A minibinder against a nucleotidyltransferase from Nitrospinota

The binder covers a helical surface of the target, a nucleotidyltransferase from Nitrospinota, where aliphatic and aromatic side chains lie among polar and charged ones. The binder has 82 residues and meets this surface with its third and fourth helices.

Target sequence, possibly one domain of the protein: MSTFPGSKINVTQTPSSQKKVLLTHLDWNLQRLDEALKQESTDYFKGAALQRFGHTYTMAIKSIRGFENLEEGNEETNDEQYIKLANQKGWVENLPQWLEMVADFKLINQKNDKQVTETVYAKLPQYYQAIKTLYSNLKSLI

Starting binder: SSEFEELLKRLEDLDEDQQQEYLEELIDILVEKAAAGEISGDEIDALMDIFFDLMESGKIDPETYKEVFKKLKSLYKKLESQ

Structure prediction before any mutation:
Amino acid sequence: MSTFPGSKINVTQTPSSQKKVLLTHLDWNLQRLDEALKQESTDYFKGAALQRFGHTYTMAIKSIRGFENLEEGNEETNDEQYIKLANQKGWVENLPQWLEMVADFKLINQKNDKQVTETVYAKLPQYYQAIKTLYSNLKSLI
Amino acid sequence: SSEFEELLKRLEDLDEDQQQEYLEELIDILVEKAAAGEISGDEIDALMDIFFDLMESGKIDPETYKEVFKKLKSLYKKLESQ
């Protein structure tokens, strides 16, 4: 059984230009999330912040996958695997927090319960910082 | 919205030169709609996601995305400052 090196140079690496677009769009989503978190804590603005979090989380996963050169498979069923690999690479620093974030992303997409909204909304500042840290780590690679 | 989905379908049939011309016309329309109060910052943000998806699927190249992003970001910031 042959063992391959850590990366294949003659097979689909995500182009540098595409990695830059991933991070440009991720940074935009982070800015929009930050803006939403600065609004009043009304039910309307909490919902808007959760929607912005959902977009930001989705872009974070796409960015991780792009930097891992992993564009195949079901994203929803594999997010934890992508995050664990990113943690092994040093891009994701707080693995328990990120696994909690995965669970909360799934929860907010399945329910409109007020208790769910309040609980996840309260965590969004820490999730923003976690994704911002991911952005910084990925940015340093290009 | 279904309005943006129709715009996406039109781009898929165009070559690079036609896409550039179409995108310039689209941006002009969005500027007019913004001046008329007919488009919100959230709708601009949704368009950002659409153009990212077009780049990800290979329908537009990264440089085209960068140009559109810069123009949409400028428009968004203008709406936010009002």

All structures and outcomes here come from computational prediction, and none is measured. Each candidate is made from the best design so far, the incumbent, and compared with it. Changes are always in the binder.

1. Problem: Binder Phe52, in the third helix, packs against the target's Val21, Leu22, His25, Met59 and Lys62. What happens on changing phenylalanine 52 to leucine? Solution: This is predicted to diminish binding greatly. Of those target residues, leucine reaches only His25 and Met59, and polar contacts rearrange elsewhere. It is probably too small to span the patch.

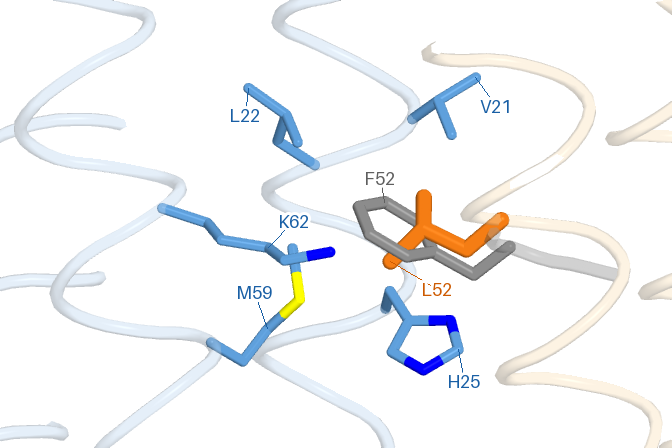
Phenylalanine 52 to leucine near target Val21, Leu22, His25, Met59 and Lys62, with the old side chain gray, the new one orange and target residues blue. In every panel, a dashed line is a polar contact in that particular model; the description keeps to bonds found in a majority of the models.

2. Problem: In the fourth helix, binder Phe69 rests on target Thr24 and Trp28. How does phenylalanine 69 to isoleucine fare? Solution: The predicted loss is large. Isoleucine only grazes Thr24 and misses Trp28, suggesting that a shorter, branched chain cannot replace the ring.

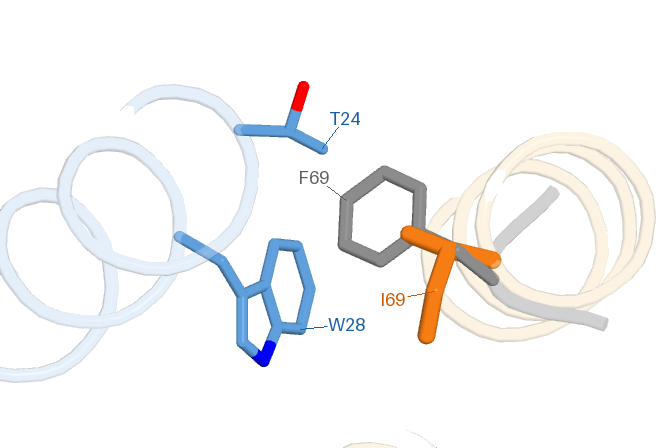
Phenylalanine 69 to isoleucine, with target Thr24 and Trp28.

3. Problem: Binder Asp49 hydrogen-bonds to target His25, which Phe52 also touches. What follows from aspartate 49 to asparagine together with phenylalanine 52 to glutamine? Solution: The pair is computed to be highly unfavorable. No reliable binding arrangement emerges. A polar amide on the largely hydrophobic patch may be responsible, but this candidate cannot separate the changes.

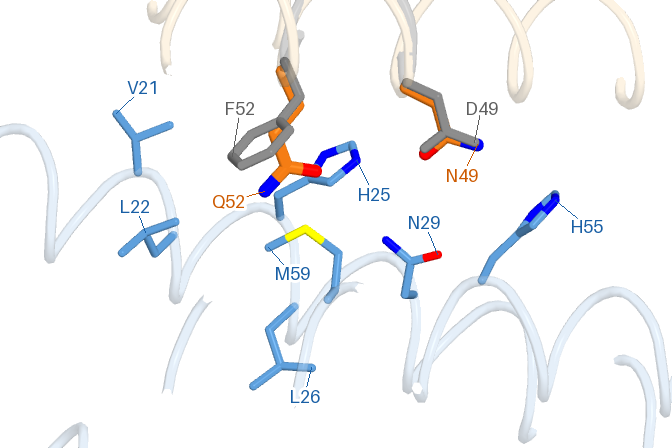
Aspartate 49 to asparagine and phenylalanine 52 to glutamine, overlaid on the incumbent's pose near target Val21, His25 and Met59.

4. Problem: What does aspartate 49 to asparagine do alone, at the hydrogen bond to target His25? Solution: Predicted binding is about the same, and the incumbent stays. Asparagine keeps the bond, so the charge seems dispensable, although binder Asp45 loses its salt bridge to target Arg52. This points to glutamine as the cause of the previous loss.

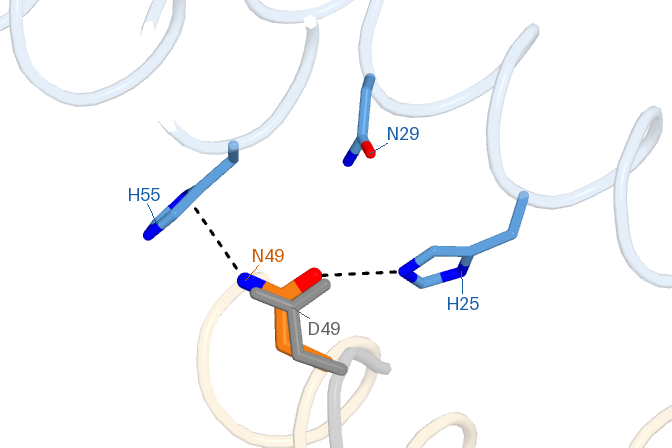
Aspartate 49 to asparagine, with target His25, Asn29 and His55.

5. Problem: Binder Phe52 covers the target patch around Val21 and Met59, while binder Lys77 just brushes target Gln31 and Glu35. What comes of phenylalanine 52 to arginine with lysine 77 to histidine? Solution: They are expected to reduce affinity sharply. The model cannot place the binder with confidence. A positive charge on hydrophobic surface near target Lys62 is a likely cause, though histidine's share is unknown.

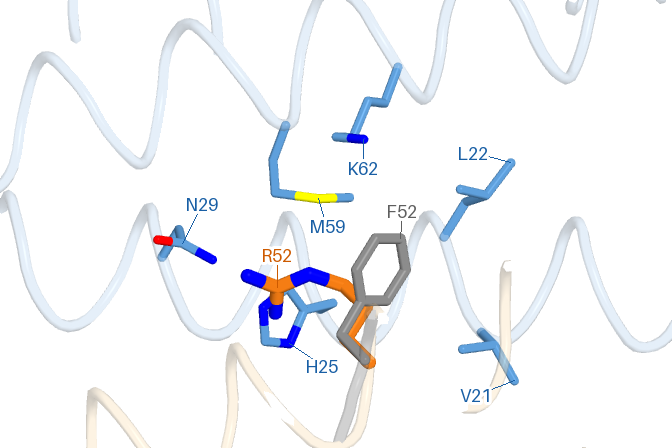
Phenylalanine 52 to arginine, overlaid on the incumbent's pose near target Val21, Met59 and Lys62.

6. Problem: Binder Glu56 forms a salt bridge with target Lys62, and binder Lys73 lies against target Trp28. What is the effect of glutamate 56 to arginine plus lysine 73 to methionine? Solution: The candidate is predicted to bind far worse. Its placement is uncertain. Arginine could turn attraction to Lys62 into repulsion, but neither change is tested alone.

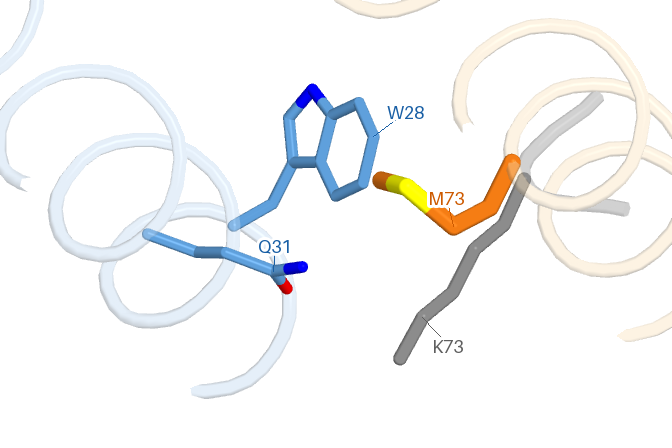
Lysine 73 to methionine, overlaid on the incumbent's pose beside target Trp28 and Gln31.

7. Problem: The target patch under binder Phe52 includes Lys62 as well as Val21, Leu22 and Met59. How does phenylalanine 52 to aspartate compare? Solution: A large loss is predicted. No dependable pose is found. Even with a lysine nearby, a short carboxylate probably covers too little and is costly to strip of water.

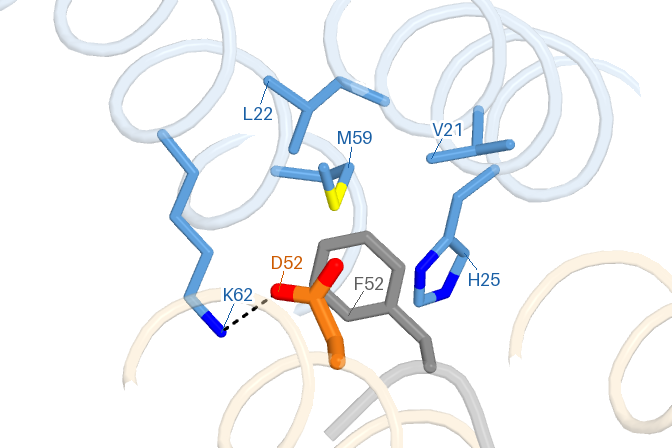
Phenylalanine 52 to aspartate, with target Val21, Leu22, His25, Met59 and Lys62.

8. Problem: Binder Met48 and Phe69 both touch target Trp28, and Phe69 also meets Thr24. What results from methionine 48 to isoleucine with phenylalanine 69 to alanine? Solution: Together they are predicted to diminish binding severely. Isoleucine still packs on Trp28, but alanine makes no lasting contact, and packing on target Val21 and Ser17 thins out. The missing ring is the likelier cause, given candidate 2.

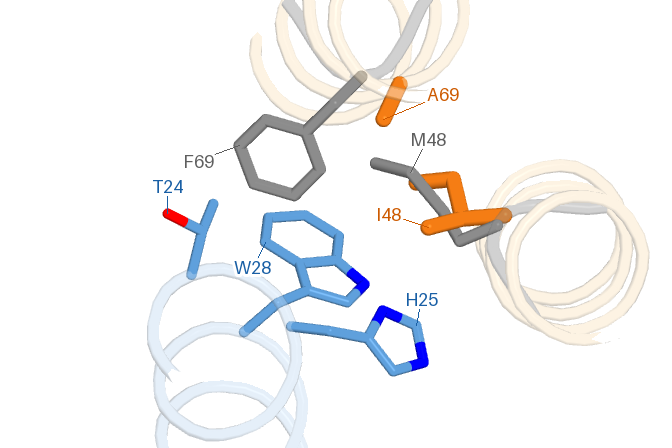
Methionine 48 to isoleucine and phenylalanine 69 to alanine, with target Thr24, His25 and Trp28.

9. Problem: Binder Asp42 pairs with target Arg32, and binder Lys73 packs on target Trp28. What about aspartate 42 to glutamate and lysine 73 to arginine? Solution: The computed effect is roughly neutral, so neither is kept. Glutamate finds no steady partner, while arginine stays on Trp28. The salt bridge from position 42 appears to matter little.

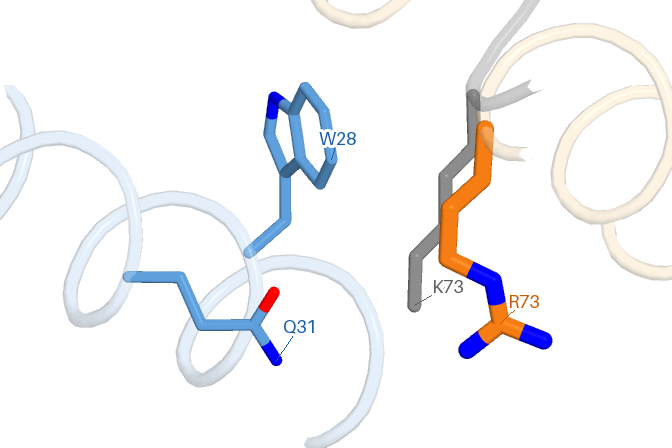
Lysine 73 to arginine, with target Trp28 and Gln31.

10. Problem: What does methionine 48 to isoleucine do by itself, where the third helix touches target Trp28? Solution: It is predicted to boost binding, and this candidate becomes the incumbent. Isoleucine packs on the same tryptophan, while binder Phe52 loses touch with target Lys62. The contacts do not explain the gain, though a less flexible side chain may help. Alanine now looks responsible for the loss in candidate 8.

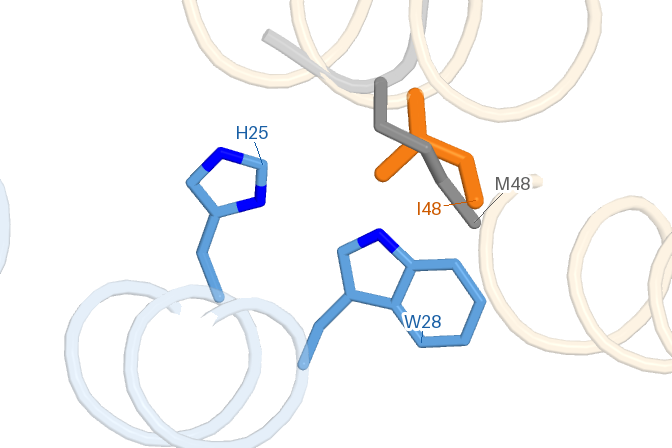
Methionine 48 to isoleucine, with target His25 and Trp28.

11. Problem: Binder Tyr65, in the fourth helix, packs on target Val21 and hydrogen-bonds to His25. What happens with tyrosine 65 to tryptophan? Solution: The change is computed to be strongly unfavorable. Tryptophan holds no steady contact and the binder shifts, moving its Phe52 from target Leu22 and Met59 toward Thr24 and Trp28. The larger ring, lacking the hydroxyl, apparently fits poorly.

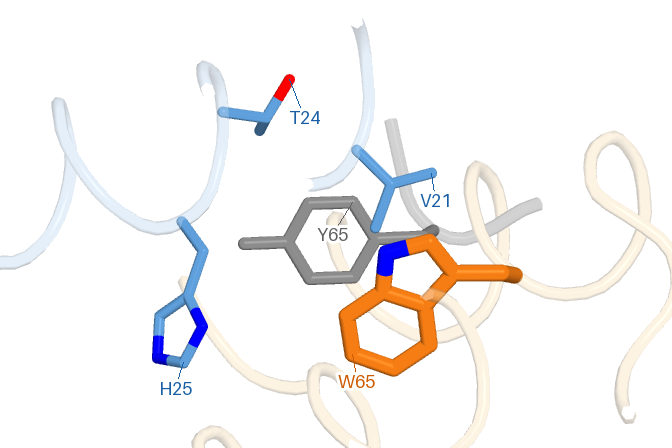
Tyrosine 65 to tryptophan, with target Val21, Thr24 and His25.

12. Problem: Binder Asp45 hydrogen-bonds to target Trp28 and forms salt bridges with target Arg32 and Arg52. How does aspartate 45 to asparagine fare? Solution: It is expected to reduce affinity. Asparagine hydrogen-bonds to Trp28 and Arg32, and binder Asp42 picks up Arg52. A neutral amide probably complements these arginines less well than a carboxylate does.

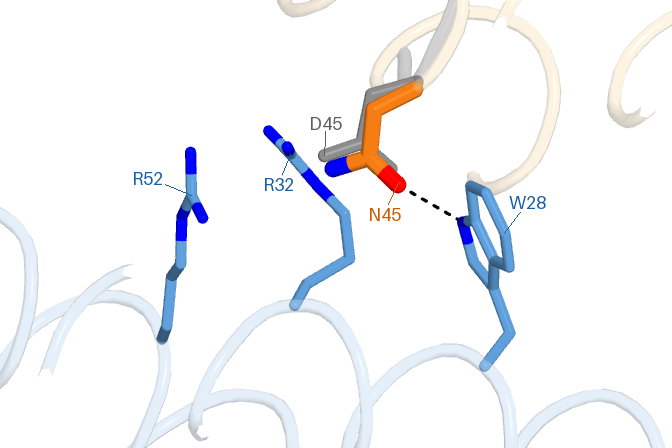
Aspartate 45 to asparagine, with target Trp28, Arg32 and Arg52.

13. Problem: Binder Lys66 touches target Val21, a helical turn from where Phe69 meets target Thr24 and Trp28. What follows from lysine 66 to tryptophan with phenylalanine 69 to valine? Solution: This candidate is predicted to bind worse. Tryptophan packs on target Lys20 and binder Tyr65 reaches Thr24, but valine has no stable contact. Losing the ring at 69 again seems costly, leaving tryptophan's own effect unclear.

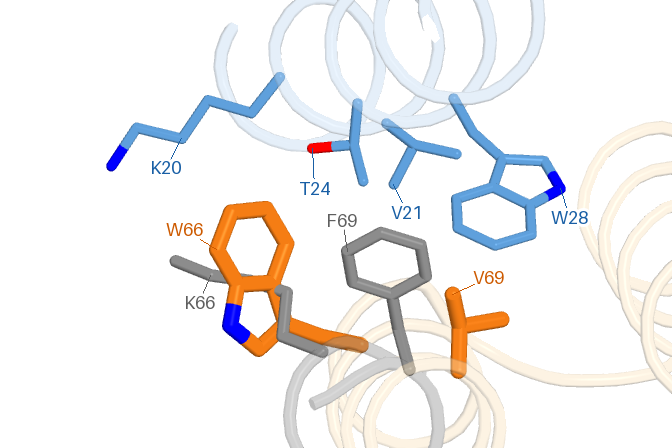
Lysine 66 to tryptophan and phenylalanine 69 to valine, with target Lys20, Val21, Thr24 and Trp28.

14. Problem: In the incumbent, Phe52 covers target Val21, Leu22, His25 and Met59, and Lys73 leans on target Trp28. What do phenylalanine 52 to leucine and lysine 73 to asparagine do together? Solution: They bring a large predicted loss. The binder has no trustworthy placement. Leucine could account for this, as candidate 1 suggests, so asparagine cannot be judged.

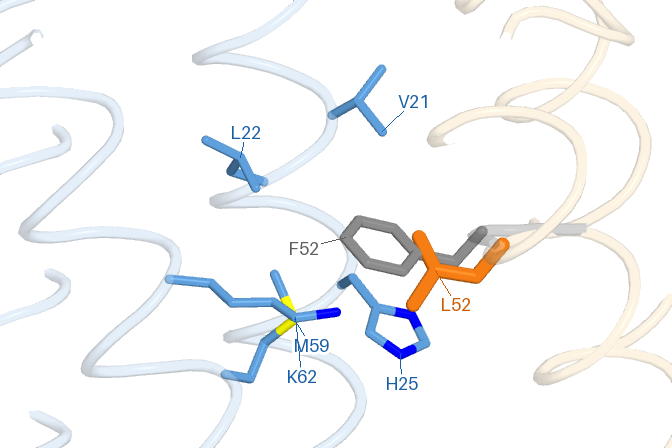
Phenylalanine 52 to leucine, with target Val21, Leu22, His25, Met59 and Lys62.

15. Problem: On that same target patch, from Val21 to Met59, what is the effect of phenylalanine 52 to valine? Solution: Valine is expected to reduce affinity greatly. The predicted complex is again too uncertain to read. As with leucine, hydrophobicity seems insufficient without the ring's breadth.

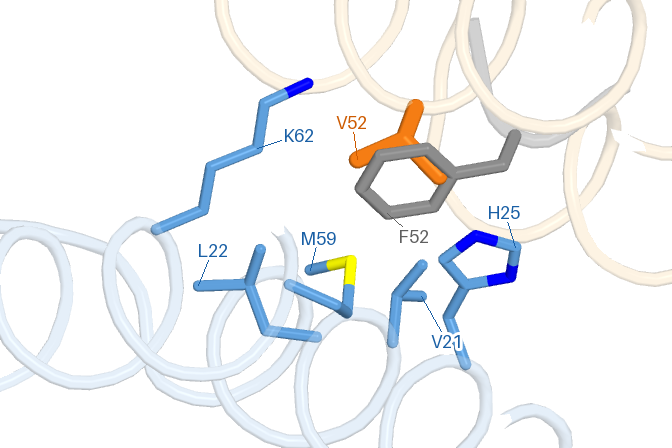
Phenylalanine 52 to valine, with target Val21, Leu22, His25, Met59 and Lys62.

16. Problem: Early in the fourth helix, binder Pro62 packs on target Ser17, which binder Glu63 only skims. What comes of proline 62 to phenylalanine with glutamate 63 to serine? Solution: The combination is computed to be very unfavorable. Phenylalanine packs on target Val21, serine has no steady partner, and binder Met55 leaves target Gln18. Added bulk or an altered helix start might be responsible, but the changes are not separated.

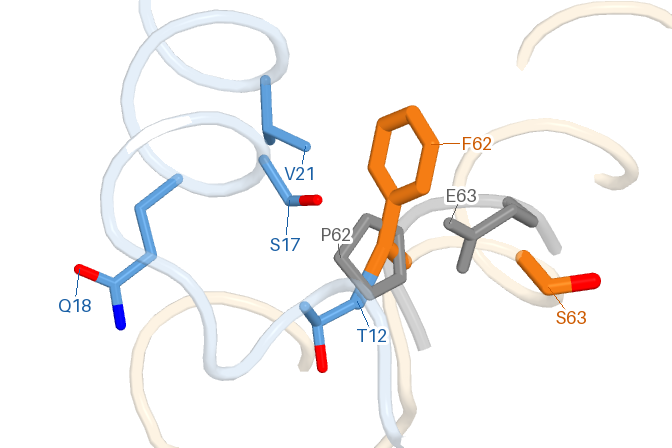
Proline 62 to phenylalanine and glutamate 63 to serine, with target Ser17, Gln18 and Val21.

17. Problem: Binder Tyr76 packs on target Trp28 and Arg32 and hydrogen-bonds to Arg32 and Glu35. How does tyrosine 76 to histidine compare? Solution: It is predicted to diminish binding. Histidine keeps none of these contacts, probably because it is too short. Binder Asp45 also loses its bonds to target Trp28 and Arg52, and a new hydrogen bond from binder Lys73 to target Gln31 does not appear to compensate.

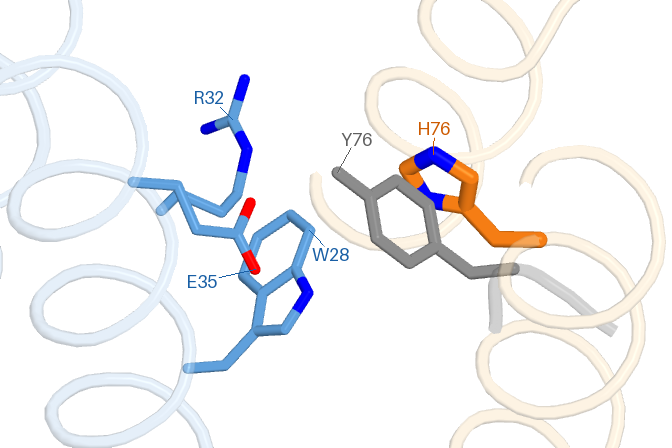
Tyrosine 76 to histidine, with target Trp28, Arg32 and Glu35.

18. Problem: Binder Asp61 sits in a loop without steady target contact, and binder Lys66 touches target Val21. What results from aspartate 61 to serine with lysine 66 to leucine? Solution: The pair is expected to enhance affinity, and both changes join the incumbent. Leucine packs on target Lys20, Val21 and Thr24, while serine makes no lasting contact. Broader packing and one less positive charge near Lys20 are plausible reasons, though neither change is isolated.

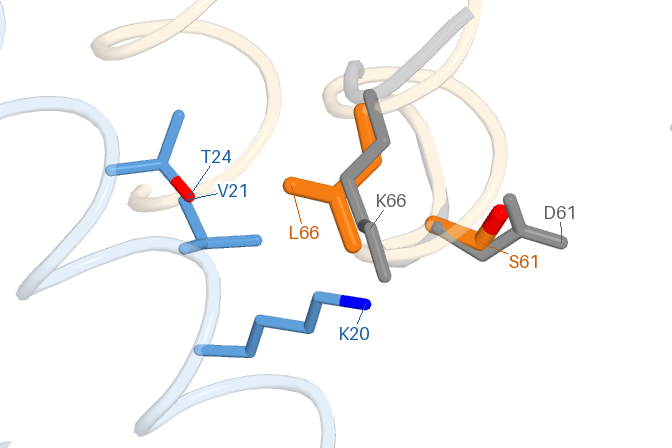
Aspartate 61 to serine and lysine 66 to leucine, with target Lys20, Val21 and Thr24.

19. Problem: Binder Met55, in the third helix, packs on target Val21. What happens on changing methionine 55 to tyrosine? Solution: Predicted binding is essentially unchanged, and the incumbent stands. Tyrosine also packs on Val21, and binder Asp45 gains contact with target Arg32. The position seems to accept a ring without profiting from it.

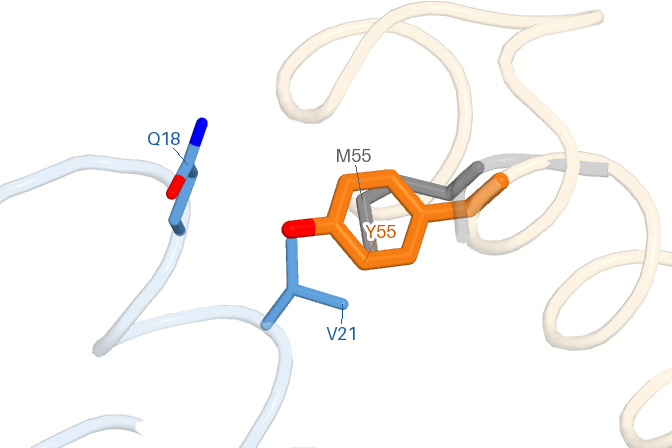
Methionine 55 to tyrosine, with target Gln18 and Val21.

The best design overall is candidate 18, carrying methionine 48 to isoleucine, aspartate 61 to serine and lysine 66 to leucine. It is predicted to bind better than the start, with a confidently modelled interface.

Final binder: SSEFEELLKRLEDLDEDQQQEYLEELIDILVEKAAAGEISGDEIDALIDIFFDLMESGKISPETYLEVFKKLKSLYKKLESQ

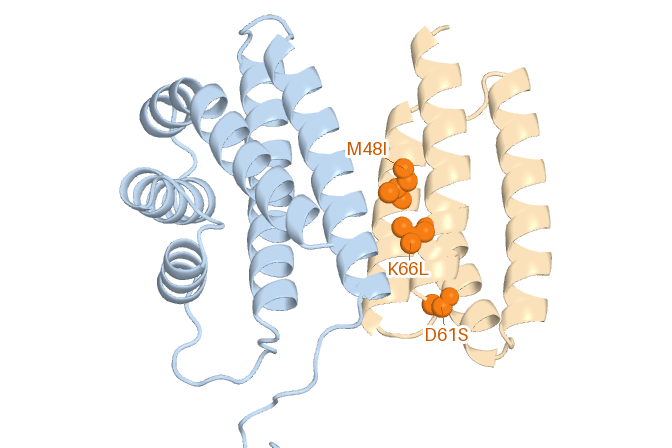
The final complex, with the target pale blue, the binder pale orange and side chains that differ from the start as orange spheres.

The predictions favor a binder whose interface rests on aromatic rings. Phe52 spans the target patch around Val21, Leu22 and Met59, and Phe69 covers target Thr24 and Trp28. Tyr65 and Tyr76 combine packing with hydrogen bonds, the first to target His25 and the second to Arg32 and Glu35.

Around these, the predictions favor isoleucine at binder position 48 against target Trp28, and a carboxylate at 45 facing the target's arginines. Leu66 is favored alongside Ser61. Positions 49 and 55 tolerate asparagine and tyrosine respectively, and glutamate at 42 is tolerated together with arginine at 73.

The predictions argue against smaller, polar or charged residues at 52, aliphatic ones at 69, tryptophan at 65 and histidine at 76. On weaker evidence from paired changes, they also favor keeping binder Glu56 opposite target Lys62, and binder Pro62 beside target Ser17.